Substitutions in a minibinder against an MPN domain-containing protein

The binder covered a patch of the MPN domain-containing protein where helices run into loops. Arginine and lysine side chains lined one part of this surface, and leucines and a proline made the neighbouring part hydrophobic.

Target sequence: MADDPKPDIEQEPKPHYAGHRQRLRERFAKAGADGIADYELLELVLFRAIPRRDVKPLAKTLIDQYGSFGAVIAADPARLAETEGVSENVISEFKIVQAAALKLSQAKIMDRPALSSWAALIDYCNASMAYNDTEQFRILFLDRKNVLIADEVQQKGTIDHTPVYPREVVKRALELSASSFILVHNHPSGDPTPSQADIDMTRQIVESAKPLGISVHDHLVIGKGSHVSFKTLGLI

Starting binder, 84 residues: SDPNFDPREFIRRLERLSGKDISADAMRWELLAIVEEMLRESSDRKWRAAGRAVRSLLENAIASKEVQRQMIRKLVKLLRRVMQ

Every structure and outcome here reflects a computational prediction of the interface, and none was measured in a laboratory.

The binder's third helix lay against target Arg167, Pro211 and Leu212. The following loop made a backbone hydrogen bond from Ile62 to target Lys171, and the fourth helix met target Leu174, Glu175, Ser177 and Leu212. Each trial made substitutions in the best binder so far, called the reference, and was compared with it.

Trial 1. Ala50Leu was combined with Ala61Tyr. Ala50, in helix 3, had rested on target Pro211, while Ala61, in the loop, only grazed target Glu168 and Lys171. In this variant, predicted binding was weaker than in the reference, so the starting design stayed. No reliable binding geometry emerged. Either larger side chain may have crowded the interface, but their effects could not be separated.

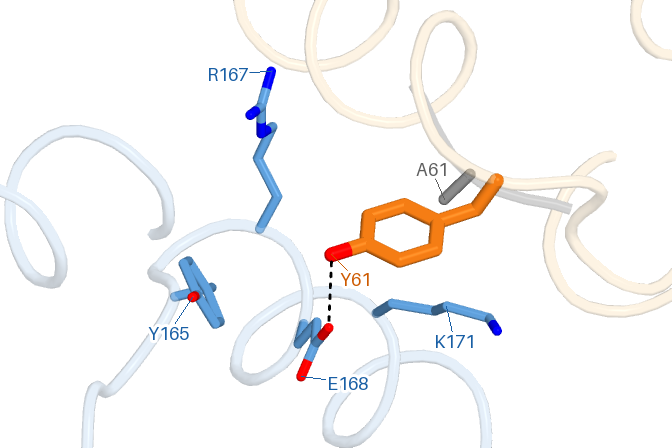
Ala61Tyr beside target Tyr165, Arg167, Glu168 and Lys171, with the old side chain gray, the new one orange and target residues blue. Only one of the repeated predictions is pictured each time, with dashes for its possible hydrogen bonds; the description keeps to bonds found in a majority of the models.

Trial 2. Val67Lys and Lys74Val both changed helix 4. Val67 had lain against target Leu174 and Glu175, and Lys74 had touched target Leu212 and hydrogen-bonded to its backbone. The computed strength of binding shrank, and the pair was dropped. The binder could not be placed with certainty. Valine cannot supply a side-chain hydrogen bond, and lysine brings charge beside a hydrophobic target residue, so either could have been responsible.

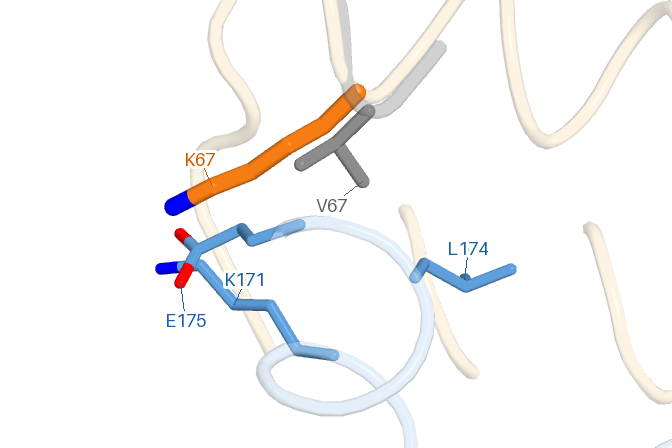
Val67Lys, laid onto the earlier design's pose, with target Lys171, Leu174 and Glu175.

Trial 3. Ser56Trp put a large aromatic side chain on helix 3, where serine had only brushed target Arg167. Predicted affinity worsened, and serine stayed. Tryptophan can stack against arginine, but no dependable arrangement of the complex came out to show this. The ring may have been too bulky for the site.

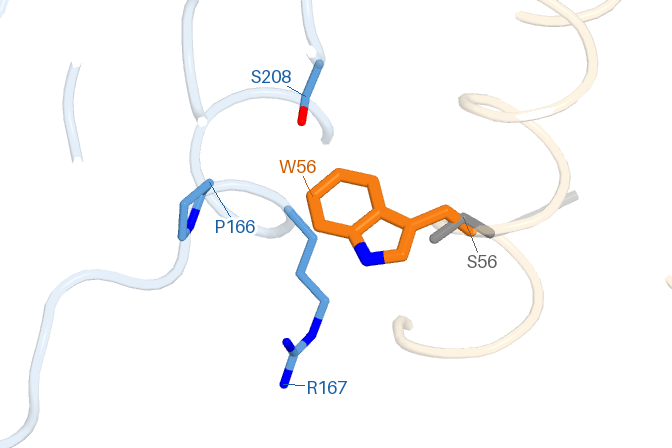
Ser56Trp with target Pro166, Arg167 and Ser208.

Trial 4. Leu57Tyr changed the next residue of helix 3, which had leaned on target Arg167. The modelled association was weaker than in the reference, and leucine was kept. The variant's position on the target was uncertain. Possibly the longer, rigid ring and its hydroxyl fitted poorly where leucine had met the arginine side chain.

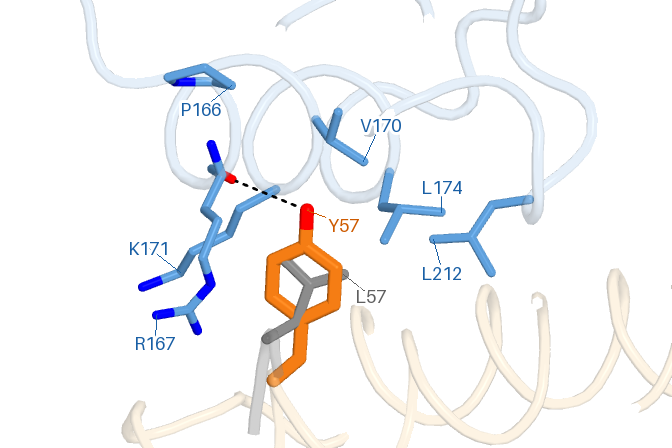
Leu57Tyr with target Pro166, Arg167, Val170, Lys171, Leu174 and Leu212.

Trial 5. Ser56Asp placed a short acidic side chain where serine had made glancing contact with target Arg167. The predicted strength of binding grew, and this variant became the reference. Asp56 lay against Arg167 and formed a salt bridge with it. Pairing a carboxylate with the positive guanidinium group probably turned a marginal contact into a useful one while adding little bulk.

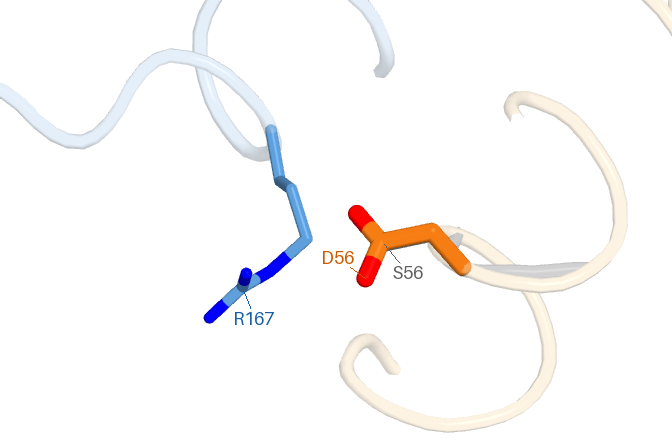
Ser56Asp with target Arg167.

Trial 6. Ala50Phe came with Lys74Met. Ala50 had sat on target Pro211, and Lys74 had lain along target Leu212, hydrogen-bonding to its backbone. Computed affinity worsened sharply, and neither substitution was kept. There was no trustworthy placement to inspect. Phenylalanine may have crowded the proline, and methionine lacks the amino group of lysine, but the loss could not be assigned to either alone.

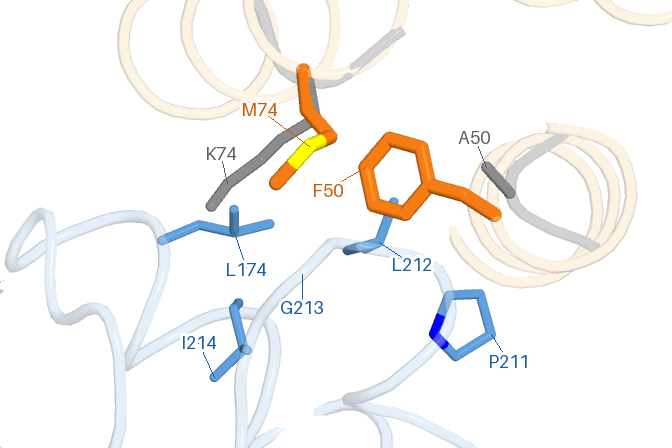
Ala50Phe and Lys74Met, laid onto the earlier design's pose, with target Leu174, Pro211, Leu212, Gly213 and Ile214.

Trial 7. Ala53Gly removed a helix 3 methyl group that had touched target Leu212. In this variant, binding was predicted to be far weaker than in the reference, which was retained. The complex had no well-defined geometry. Glycine gives up hydrophobic contact and tends to destabilize helices, and both effects may have contributed.

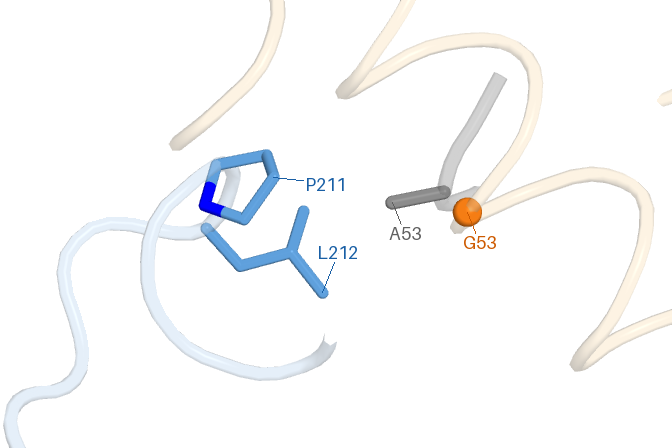
Ala53Gly with target Pro211 and Leu212.

Trial 8. Val67Arg replaced the helix 4 valine that had rested against target Leu174 and Glu175. The expected strength of binding shrank greatly, and valine stayed. Arginine might in principle have paired with the glutamate, but the binder found no clear seat. With the earlier lysine variant, this suggested that a long, charged side chain substitutes poorly for compact hydrophobic contact here.

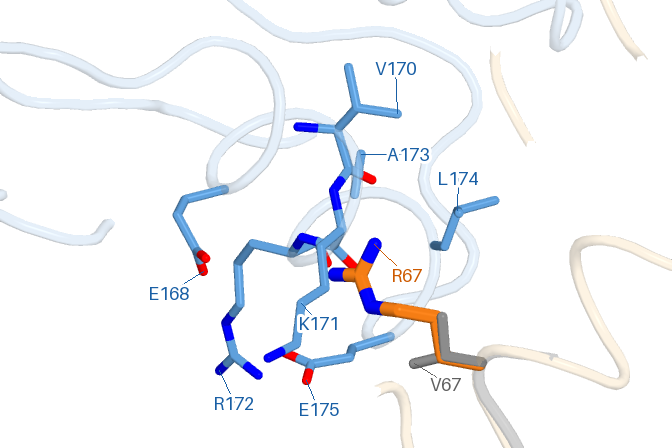
Val67Arg, laid onto the earlier design's pose, with target Glu168 and Val170 through Glu175.

Trial 9. Met71Phe introduced a ring on helix 4, where methionine had contacted target Leu174. Predicted affinity fell steeply, and the substitution was set aside. How the variant sat on the target was unresolved. Both residues are hydrophobic, so shape was the likelier problem, with a broad, flat ring unable to fit where an aliphatic chain could.

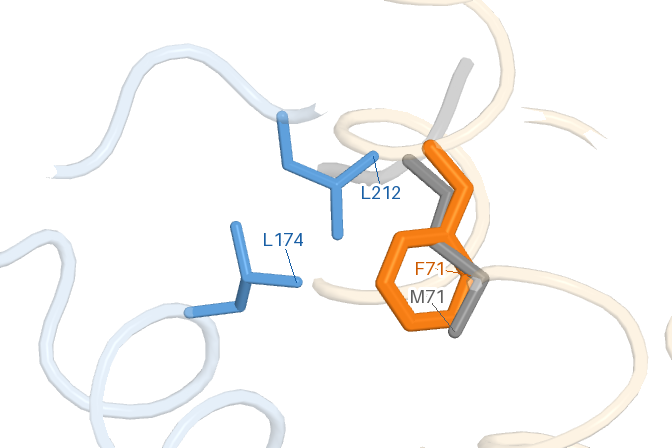
Met71Phe with target Leu174 and Leu212.

Trial 10. Ala53Leu enlarged the helix 3 residue that had touched target Leu212. Modelled binding was weaker than in the reference, so alanine remained. Leu53 reached both target Pro211 and Leu212, while binder Val54 gained contact with Leu212 and binder Lys74 with target Leu174. These added contacts did not explain the loss, although leucine may have been too long to sit comfortably.

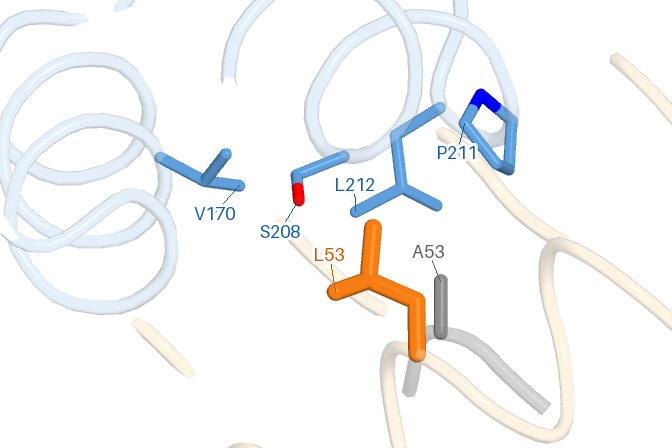
Ala53Leu with target Val170, Ser208, Pro211 and Leu212.

Trial 11. Ala53Val put a short, branched side chain in place of the same alanine on target Leu212. The predicted strength of binding grew greatly, and the variant, which also carried Asp56, became the reference. Val53 touched target Pro211 and Leu212, binder Leu57 gained target Lys171, and binder Lys74 gained target Leu174. Leucine had reached the same proline and leucine, so fit probably made the difference: valine seemed to fill space left by glycine and alanine without overfilling it.

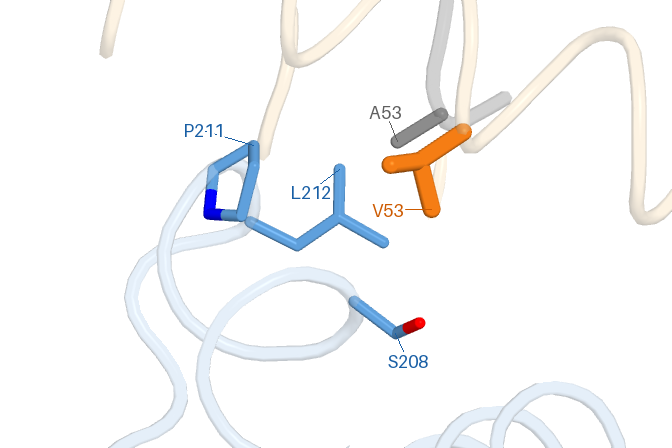
Ala53Val with target Ser208, Pro211 and Leu212.

Trial 12. Ala49Leu in helix 3 was paired with Leu78Tyr in helix 4. Ala49 had rested on target Pro211, which Leu78 scarcely reached. Computed affinity worsened greatly, and the pair was discarded. Both new side chains lay against Pro211, so the contacts offered no clear explanation. Crowding around the rigid proline by either residue was one possibility.

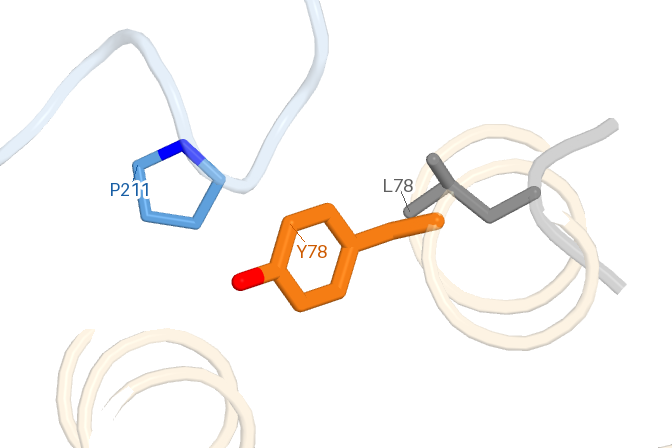
Leu78Tyr with target Pro211.

Trial 13. Ala50Asp put a carboxylate where the helix 3 alanine had met target Pro211. The predicted association was much weaker than in the reference, and alanine was kept. No binding mode could be assigned reliably. Burying charge against proline is probably costly, though size may also have mattered, since the leucine and phenylalanine variants had lost ground too, each alongside another substitution.

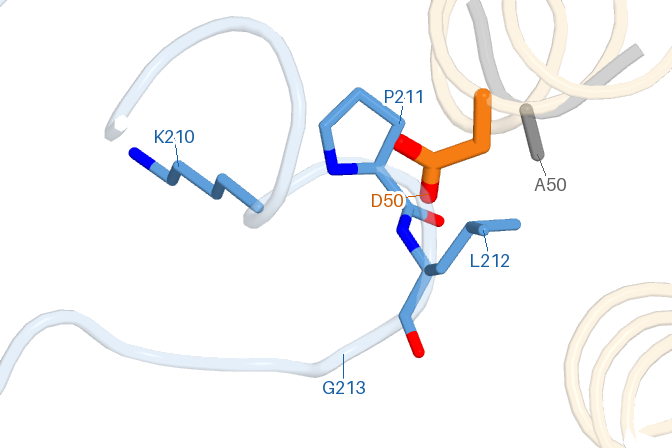
Ala50Asp, laid onto the earlier design's pose, with target Lys210, Pro211, Leu212 and Gly213.

Trial 14. Asn60Ser shortened a helix 3 residue that had lain against target Arg167. The modelled strength of binding shrank sharply, and asparagine stayed. Ser60 still touched the arginine, but binder Asp56 lost its salt bridge and binder Leu57 lost contact with target Lys171. Asparagine may therefore have helped hold Arg167 where the aspartate could reach it.

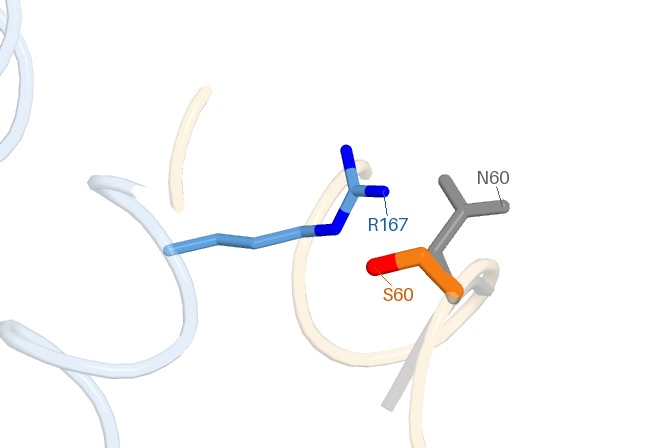
Asn60Ser with target Arg167.

Trial 15. Leu78Lys added a positive charge to helix 4, where leucine had just skimmed target Pro211. Predicted affinity worsened, leaving the reference unchanged. Lys78 made only slight contact with target Lys210, Pro211 and Gly213, and binder Leu57 no longer touched target Lys171. Repulsion from Lys210 may have shifted the binder without providing anything in return.

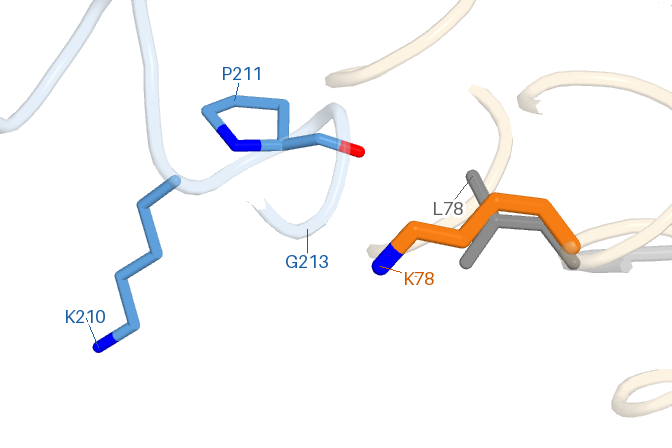
Leu78Lys with target Lys210, Pro211 and Gly213.

Trial 16. Gln70Asn shortened an amide side chain on helix 4 by one methylene. Glutamine had touched target Leu174 and hydrogen-bonded to target Ser177. Binding was computed to be far weaker than in the reference, and glutamine was retained. Asn70 still touched Leu174 and hydrogen-bonded to its backbone, but the Ser177 bond was gone, as was the contact between binder Leu57 and target Lys171. Reaching the serine apparently required the longer side chain.

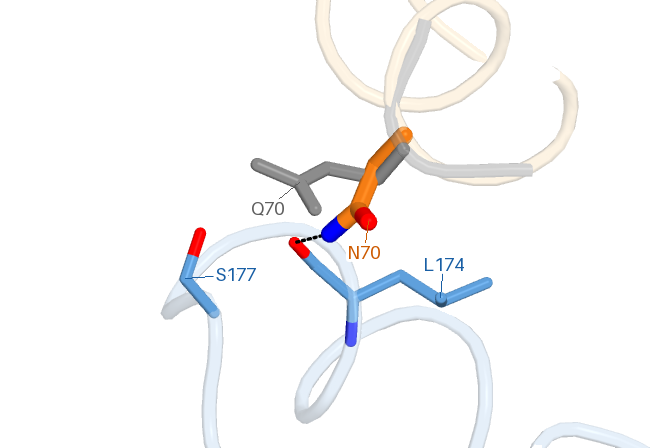
Gln70Asn with target Leu174 and Ser177.

Trial 17. Ala63Leu was made together with Met71Ile. Ala63, in the loop, had no consistent contact with the target, and Met71 had rested on target Leu174. The predicted strength of binding grew, and both substitutions entered the reference. Leu63 lay against target Lys171, Ile71 kept the Leu174 contact, and binder Gln70 gained a hydrogen bond to the Leu174 backbone. Leucine may have covered the lysine's aliphatic stem, and isoleucine may have fitted where phenylalanine had not, but neither was tested alone.

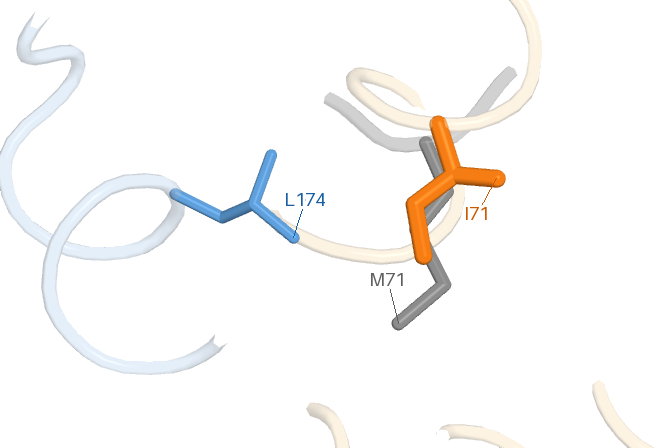
Met71Ile with target Leu174.

Trial 18. Asp56Gly removed the helix 3 side chain that had lain against target Arg167 and formed a salt bridge with it. Expected affinity worsened, and aspartate was kept. Gly56 hardly reached the arginine. This supported a real contribution from the charge pair in the model, although glycine may also have loosened the helix.

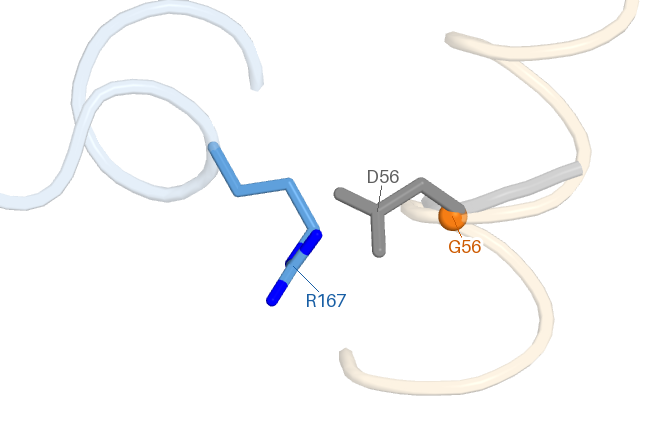
Asp56Gly with target Arg167.

The best design overall came from trial 17 and carried Ala53Val, Ser56Asp, Ala63Leu and Met71Ile. It was predicted to bind far better than the starting design, and its interface was modelled with confidence.

Final binder sequence: SDPNFDPREFIRRLERLSGKDISADAMRWELLAIVEEMLRESSDRKWRAAGRVVRDLLENAILSKEVQRQIIRKLVKLLRRVMQ

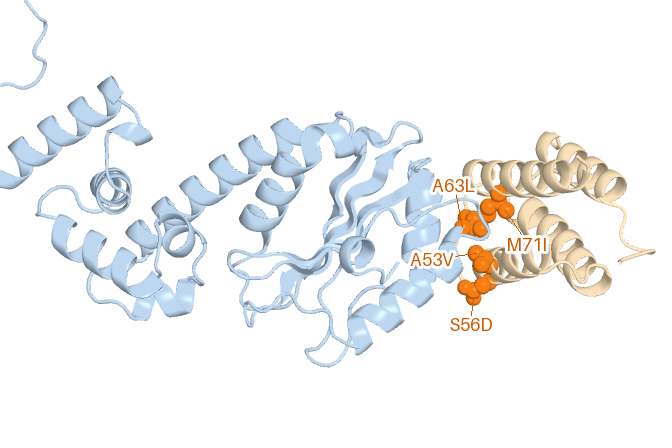
The whole final complex, with the target pale blue, the binder pale orange and side chains that differ from the start as orange spheres.

At target Pro211 and Leu212, the predictions favored small, closely fitting hydrophobic side chains. Valine served best at binder position 53, where it also touched target Ser208 in the final complex, while glycine appeared too small and leucine too large. Alanine remained preferred at binder positions 49 and 50. At target Arg167, the favored arrangement was a salt bridge from binder Asp56, with Leu57 and Asn60 alongside. Target Lys171 was met by binder Leu57, Leu63 and the backbone of Ile62.

Around target Leu174, the predictions favored aliphatic residues, with valine at binder position 67 and isoleucine at 71, the latter judged only together with Leu63. Hydrogen bonds to the target's loops came from long polar side chains, binder Gln70 reaching Ser177 and binder Lys74 reaching the Leu212 backbone, although Lys74 was only ever replaced in paired substitutions.

The changes to avoid, on these predictions, were aromatic rings at binder positions 56, 57 and 71, negative charge at 50, positive charge at 67 and 78, glycine at 53 and 56, and shorter side chains at 60 and 70. Paired substitutions also argued, less directly, against extra bulk at 49, 50 and 78.